The target was a protein-tyrosine-phosphatase from an Alphaproteobacteria bacterium.

Target sequence: MVKVLFLCMGNICRSPMAQGVLETLAERAGLTTGPRQLTVDSAGTSDYHVGEPPDPRAVRVAAEYGVDIGHLRARQIAPEDLVSFDYIIGMERSNFERLKALFGEEAMNAARADRRLLLSFAPDVPLDEVPDPYYGTEEDFHRCFDLIERGVAGLFAHIANTHFDGRVSLT

Starting minibinder: QNEEEWARKLREILRNTRDVVKILYMFHEVVQPYLGEKKMERFVKKMAKVRDAYLKGKLSDEEAKEALEELVEEFAQ

Structure prediction before any mutation:
């Protein structure tokens, strides 16, 4: 079993879209049951949107690509996430700086989760971070989704090679 | 009257809210029904600059709040 948590600021735009994309890949690969299971969640560093569904623009853009996120609800990251997940994948560097501010250095040093930026898994994309589309237009959400899809594809390949011995079939 | 109402709400947010990230979310939500498309685009673009500078550590909490207050006064004219 592999557990992945996507992290952004509000958990209504970037991290829900990333969750939906990876869940879709896991479903297509038959990784939803048994010992080879891939479990996905998302959270925000801020509590402002807790309980809210994803931004309507994120829902619409994801749906255009066959990704269903409308049922997700925002939550704030909790200390137990640091030890219960194998991966905590941030959208931008400030996501991790805010974790350190929330929980302190001792908790971060004790954390089990591998903590990396999503786009570190897509080295041929010329950006290090996924820009926050909240203050933008629907076009910014389309660009954001494209970056997320590329990063998640690379993350999925990494997980397949590292945890499933490269034996993953998309059907 | 609409201009006075949204500006008053934003000034109240600045007085009563400490977390700059929450202020940015509240600003966006409050102004959306009051500003026309072009004015909203300009307002949001300037807010995003403050957000980016703040998250990169280039602005203190107080400096970010001052920048947001200046933004309110610019658009309330």
């Amino acid at each position: 079993m592999v557990k992945v948590l996507f992290l952004c600021m509000g958990n209504i735009c970037r991290s829900p879209m990333a969750q939906g994309v990876l869940e879709t890949l896991a479903e297509r690969a038959g990784l939803t049951t048994g010992p080879r299971q891939l479990t996905v969640d998302s959270a925000g560093t801020s509590d402002y949107h807790v309980g809210e569904p994803p931004d309507p623009r994120a829902v619409r853009v994801a749906a255009e690509y066959g990704v269903d996120i409308g049922h997700l609800r925002a939550r704030q990251i909790a200390p137990e996430d640091l030890v219960s997940f194998d991966y905590i994948i941030g959208m931008e560097r400030s996501n991790f700086e805010r974790l350190k501010a929330l929980f302190g250095e001792e908790a971060m040093n004790a954390a089990r989760a591998d903590r990396r930026l999503l786009l570190s898994f897509a080295p041929d994309v010329p950006l290090d971070e996924v820009p926050d589309p909240y203050y933008g237009t629907e076009e910014d959400f389309h660009r954001c989704f494209d970056l997320i899809e590329r990063g998640v594809a690379g993350l999925f390949a990494h997980i397949a090679n590292t945890h499933f011995d490269g034996r993953v079939s998309l059907t | 009257q609409n201009e006075e109402e949204w500006a008053r709400k934003l000034r109240e947010i600045l007085r009563n809210t400490r977390d700059v990230v929450k202020i940015l979310y509240m600003f966006h939500e409050v102004v959306q029904p009051y500003l026309g498309e072009k004015k909203m685009e300009r307002f949001v673009k300037k807010m995003a600059k403050v957000r980016d500078a703040y998250l990169k550590g280039k602005l203190s909490d107080e400096e970010a709040k001052e920048a947001l207050e200046e933004l309110v006064e610019e658009f309330a004219q």

All structures and binding changes described here were predicted by computer, and none was measured.

## Step 1: Arg51Lys

Arg51, in the binder's third helix, formed salt bridges with the target's Glu92 and Asp132, packed against Asp132 and Tyr135, and lay near the like charge of Arg14. Swapping it for lysine greatly weakened predicted binding, and the starting design remained the parent.

The variant could not be placed reliably on the target. Lysine keeps the charge but is shorter and lacks arginine's broad guanidinium group, so it may have served the two acids less well in this setting.

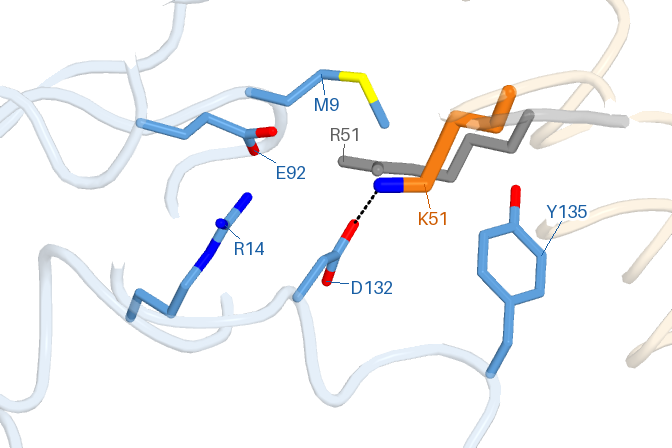
Arg51Lys near the target's Glu92, Asp132 and Tyr135, with the old side chain in gray, the new one in orange and target residues in blue. Dashes in these pictures mark polar contacts in a single prediction; the text counts only contacts that most of the models share.

## Step 2: Glu29Leu and Leu55Lys

Glu29, in the binder's second helix, packed and hydrogen-bonded with the target's Tyr48, close to the like charge of Glu52. Leu55, in the third helix, lay against the target's Met9 and Ser94. When Glu29Leu and Leu55Lys were introduced together, predicted binding was much weakened, and the pair was dropped.

No dependable complex emerged. Leucine cannot make glutamate's hydrogen bond, and lysine would bring a charge to a nonpolar methionine. Either could have been responsible.

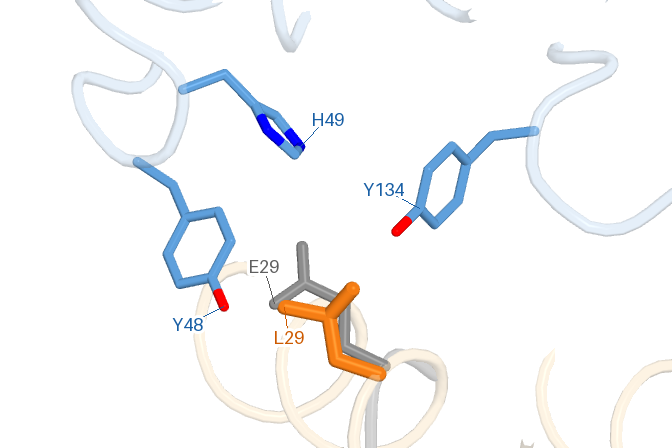
Glu29Leu, laid onto the parent's pose, near the target's Tyr48, His49 and Tyr134.

## Step 3: Ala48Gln

Ala48, in the binder's third helix, only grazed the target's Tyr135. The binder bearing Ala48Gln was predicted to engage the target about as tightly as the parent, which was retained.

Gln48 packed against Tyr135, and the binder's Glu29 no longer lay close to the target's Glu52. Neither change brought a clear benefit, which suggested that position 48 had room for a longer side chain but little need of one.

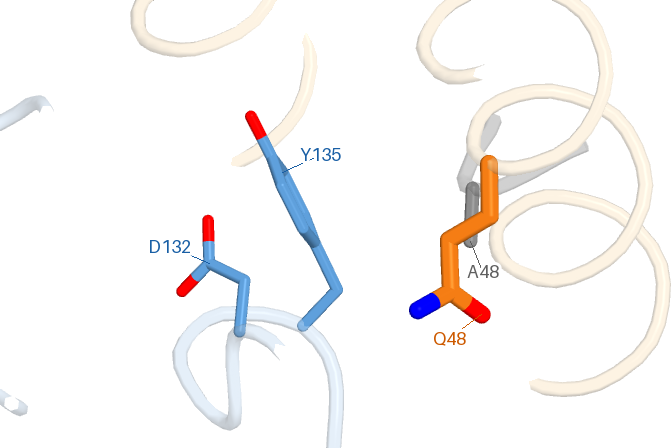
Ala48Gln beside the target's Asp132 and Tyr135.

## Step 4: Lys22Pro

Lys22, in the binder's second helix, made a salt bridge with the target's Asp47 and packed against Tyr48. The Lys22Pro variant's affinity was estimated to be far lower than the parent's, and the swap was discarded.

Its position on the target was uncertain. Proline has no backbone amide hydrogen and restricts the chain's geometry, so it may have disturbed a helix that carried much of the interface.

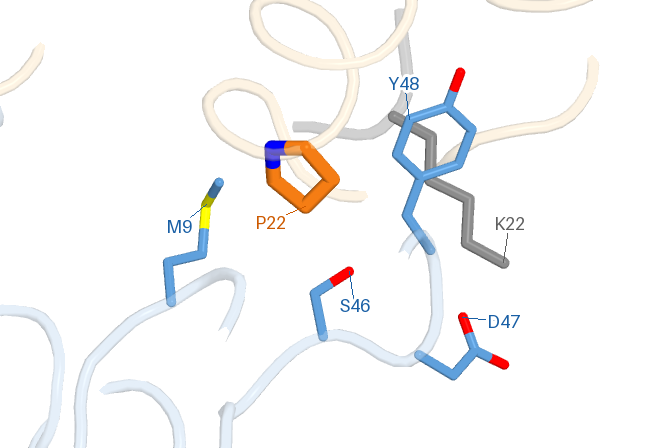
Lys22Pro near the target's Ser46, Asp47 and Tyr48.

## Step 5: Lys22Arg and Arg51Lys

This step exchanged the binder's two basic residues at positions 22 and 51. Lys22 had paired with the target's Asp47, and Arg51 with Glu92 and Asp132. The computed outcome was a strongly destabilized complex, so the parent stood.

No trustworthy arrangement was found, although both charges were preserved. Arg51Lys had done similar damage alone, so the step showed only that Arg22 did not rescue it.

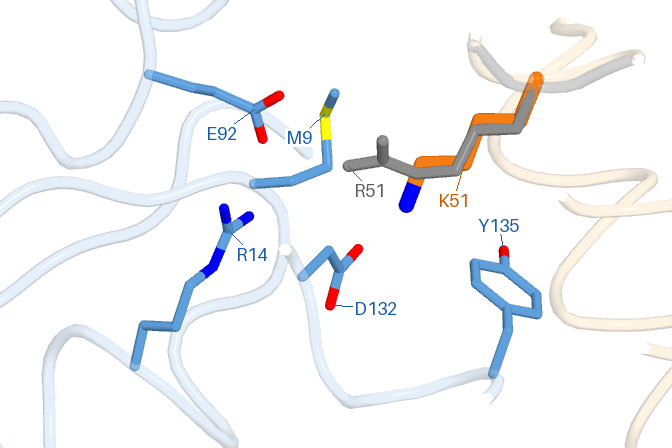
Arg51Lys, laid onto the parent's pose, near the target's Glu92, Asp132 and Tyr135.

## Step 6: Val44Leu and Met47Trp

Val44 and Met47, about a turn apart in the binder's third helix, both rested on the target's Tyr135. The form carrying Val44Leu and Met47Trp was predicted to grip the target far less tightly and was set aside.

The model could not settle on a binding mode. Both swaps added bulk beside the same ring, making crowding a plausible cause, though their separate effects were unknown.

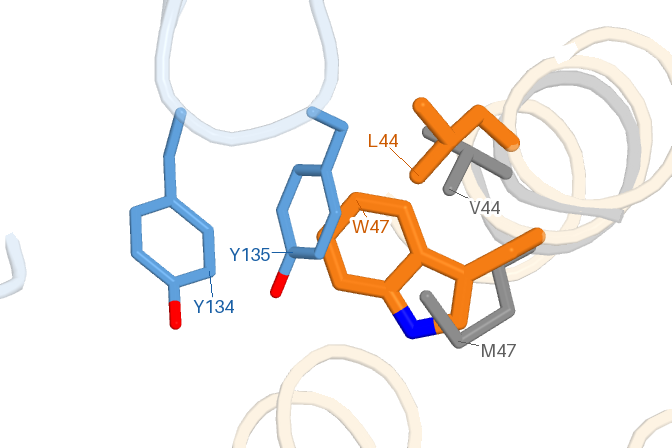
Met47Trp and Val44Leu, laid onto the parent's pose, beside the target's Tyr134 and Tyr135.

## Step 7: Val44Asn and Arg51Lys

The binder's Val44 and Arg51 both touched the target's Tyr135, and Arg51 also bridged Glu92 and Asp132. Val44Asn with Arg51Lys strengthened predicted binding, and this variant became the parent.

Asn44 and Lys51 both packed on Tyr135. Lys51 kept the packing and salt bridge with Asp132, but no longer paired with Glu92 or lay near Arg14. The binder's Leu24 gained a backbone hydrogen bond to Tyr135, while its Asp19 lost a salt bridge to the target's Arg98 and its Leu55 lost contact with Ser94.

Comparison with step 1 showed that Asn44 made the difference when Lys51 was present, although Asn44 was never tried with Arg51. The small polar residue may have let the binder settle differently around Tyr135, in a position that suited lysine.

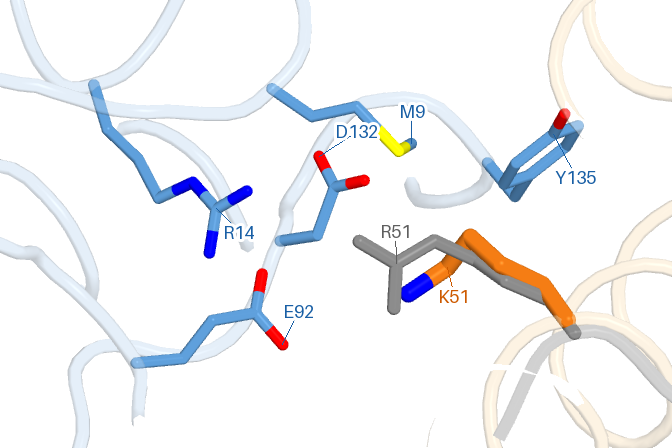
Arg51Lys among the target's Met9, Arg14, Glu92, Asp132 and Tyr135.

## Step 8: Tyr25Ile and Ala48Ile

Tyr25, in the binder's second helix, packed against the target's Met9, Tyr48, His49 and Tyr134 and hydrogen-bonded to the backbone of Gly10. The binder's Ala48 lay at the edge of Tyr135. When both became isoleucine, predicted binding fell sharply, and the parent was kept.

The new contacts could not be assigned with confidence. Isoleucine has neither tyrosine's ring nor its hydroxyl, making Tyr25Ile the likelier cause, but Ala48Ile could have contributed.

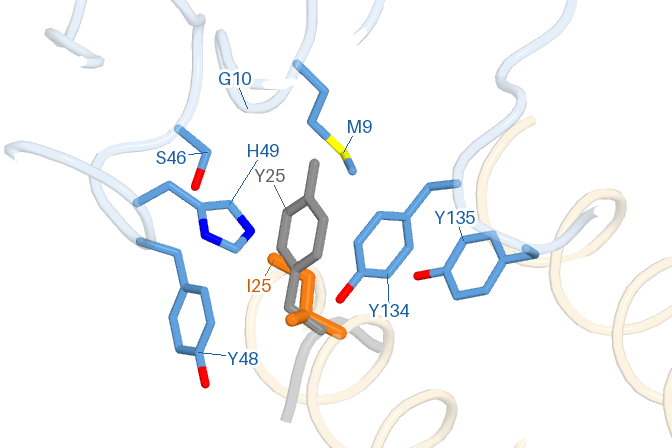
Tyr25Ile among the target's Met9, Gly10, Tyr48, His49 and Tyr134.

## Step 9: Asn44Lys and Lys51Tyr

The binder's Asn44 and Lys51 packed on the target's Tyr135, with Lys51 also forming a salt bridge to Asp132. The binder bearing Asn44Lys and Lys51Tyr was expected to engage the target much less tightly than the parent, and neither swap was adopted.

The complex was poorly defined. Tyrosine removed the charge facing Asp132, while lysine put a long, charged chain where a compact one had fitted. Either change might have unsettled this part of the interface.

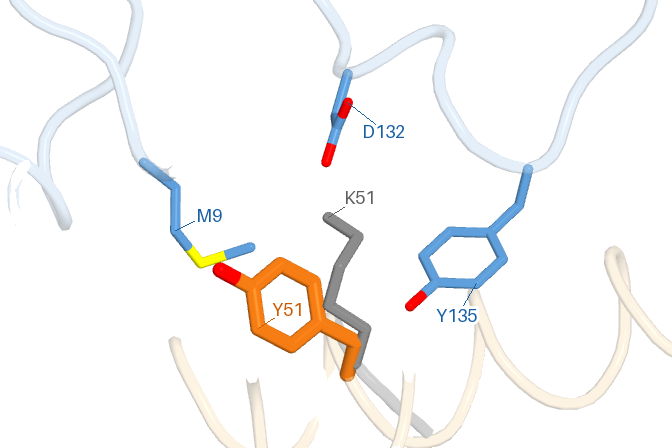
Lys51Tyr, laid onto the parent's pose, near the target's Met9, Asp132 and Tyr135.

## Step 10: Glu29Trp

The binder's Glu29 still packed and hydrogen-bonded with the target's Tyr48, despite the nearby Glu52. The Glu29Trp variant's affinity was estimated to be far below the parent's, so glutamate stayed.

No convincing docked structure resulted. Together with step 2, this suggested that the polar contact with Tyr48 was worth more than added hydrophobic surface or relief from a like charge. Tryptophan may also have been too large.

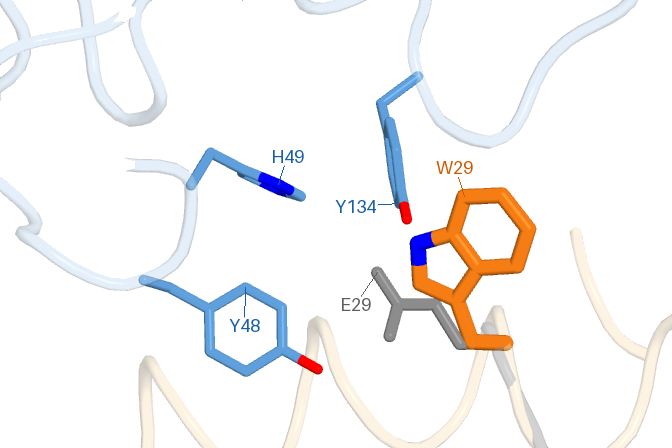
Glu29Trp, laid onto the parent's pose, near the target's Tyr48, His49 and Tyr134.

## Step 11: Lys22Asp

This swap reversed the charge of the binder's Lys22, which paired with the target's Asp47 and lay against Tyr48. The computed outcome was a more stable complex, and the variant became the parent.

Asp22 still packed on Tyr48, but the salt bridge had given way to two neighboring negative charges. These contacts did not explain the gain. Aspartate often favors the first turn of a helix, so it may have helped the binder's own structure. The salt bridge, at least, appeared dispensable.

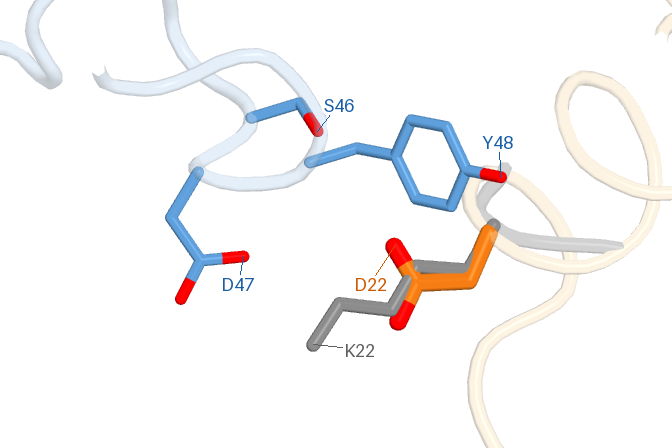
Lys22Asp beside the target's Ser46, Asp47 and Tyr48.

## Step 12: Asp19Glu and Tyr25Lys

Asp19, in a binder loop, now only brushed the target's Arg98, whereas Tyr25 retained its packing among Met9, Tyr48, His49 and Tyr134 and its bond to Gly10. The form with Asp19Glu and Tyr25Lys was predicted to grip the target far less tightly, leaving the parent in place.

Its placement was unreliable. Suspicion fell mainly on Tyr25Lys, which put a flexible, charged chain into a largely aromatic and nonpolar site, although the swap was not tested alone.

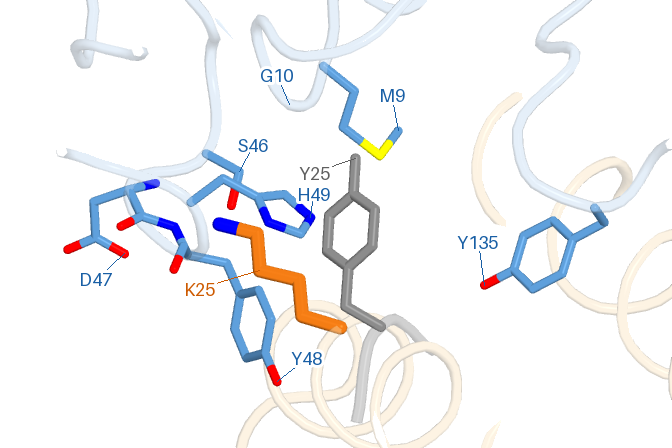
Tyr25Lys, laid onto the parent's pose, near the target's Met9, Gly10, Tyr48 and His49.

## Step 13: Asp22Glu and Ala48Met

The binder's Asp22 lay against the target's Tyr48 and near Asp47, and its Ala48 by now packed on Tyr135. Lengthening both, through Asp22Glu and Ala48Met, greatly weakened predicted binding, and the pair was rejected.

Both new residues kept their predecessors' contacts. The binder's Asn44 gained a hydrogen bond to the backbone of Tyr135, while its His28 lost one that the parent made to the target's Tyr134. The longer chains may have shifted the fit, but these modest changes did not readily account for so large a loss.

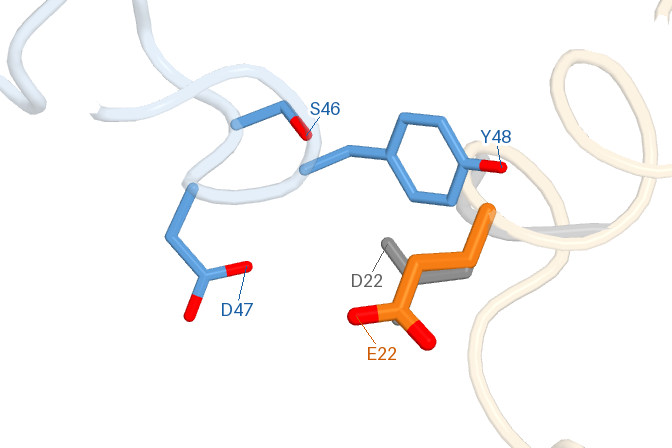
Asp22Glu beside the target's Ser46, Asp47 and Tyr48.

## Step 14: Leu55Phe

The binder's Leu55 packed against the target's Met9. When Leu55Phe was introduced into the parent, predicted binding was severely weakened, so leucine was retained.

Phe55 touched both Met9 and Ser94. The binder's Lys51 gained a salt bridge to Glu92 but also came near Arg14, and its Ala48 lost its packing on Tyr135. The larger ring may have nudged the third helix away from its preferred seat, at a cost that the added contacts did not repay.

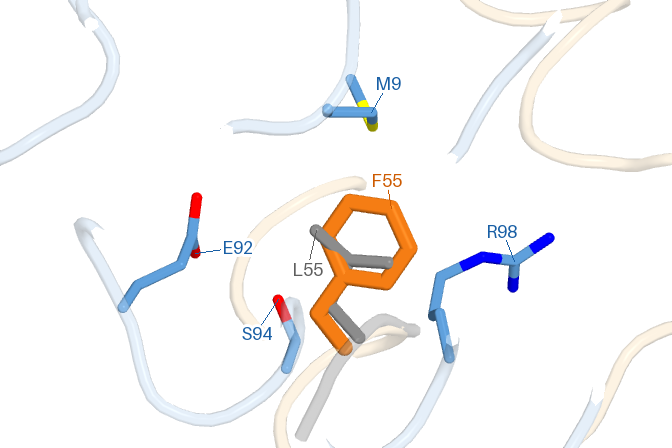
Leu55Phe near the target's Met9, Glu92, Ser94 and Arg98.

## Step 15: Asp19Glu and Ala48Val

The binder's Asp19 made only glancing contact with the target's Arg98, and its Ala48 rested on Tyr135. The binder bearing Asp19Glu and Ala48Val was predicted to engage the target about as tightly as the parent, which was kept.

Glu19 still scarcely reached Arg98, and Val48 packed on Tyr135. The binder lost the hydrogen bonds from Leu24 to Tyr135 and from His28 to Tyr134, along with Lys51's packing on Asp132. Those contacts therefore seemed not to be essential. The tolerance of Glu19 here also pointed further toward Tyr25Lys as the cause in step 12.

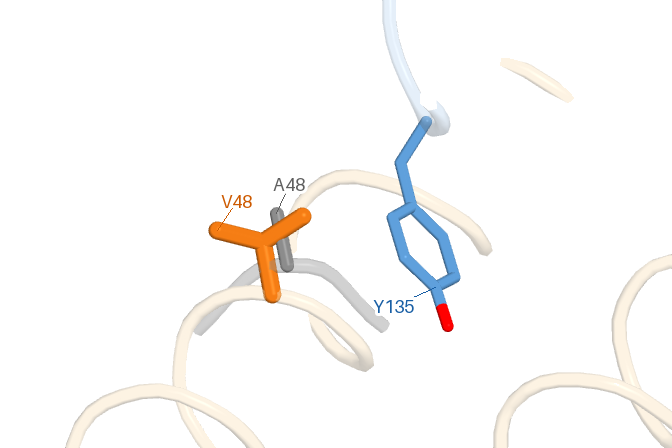
Ala48Val beside the target's Tyr135.

## What the predictions favored

The best design was the one from step 11, carrying Lys22Asp, Val44Asn and Arg51Lys. It formed a confidently modelled interface and was predicted to bind far better than the starting design.

Final sequence: QNEEEWARKLREILRNTRDVVDILYMFHEVVQPYLGEKKMERFNKKMAKVKDAYLKGKLSDEEAKEALEELVEEFAQ

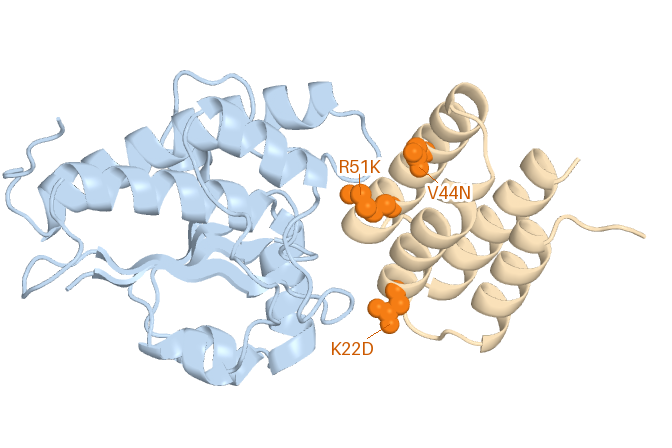
The final complex, with the target in pale blue, the binder in pale orange and the side chains that differ from the start as orange spheres.

The predictions favored a binder whose two helices fitted closely against the target's loop residues Met9, Tyr48, Tyr134 and Tyr135. In the binder's second helix, they favored tyrosine at 25, with its broad packing and bond to Gly10, glutamate at 29 to hydrogen-bond with Tyr48, and a short aspartate at 22. Val21, Met26 and His28 supplied further packing but were never varied.

In the third helix, the preferred arrangement was a small polar Asn44 together with a positive Lys51 facing the target's Asp132, Met47 against Tyr135, and a medium-sized aliphatic Leu55 against Met9. Positions 19 and 48 tolerated some changes without gain.

The predictions argued against proline at 22, large aromatic rings at 29 or 55, and lysine at 51 while valine remained at 44. On the weaker evidence of paired swaps, they also discouraged replacing Tyr25, removing the charge at 51 or adding bulk at 44 and 47. Extra contacts and salt bridges were no guarantee of better predicted binding to this target.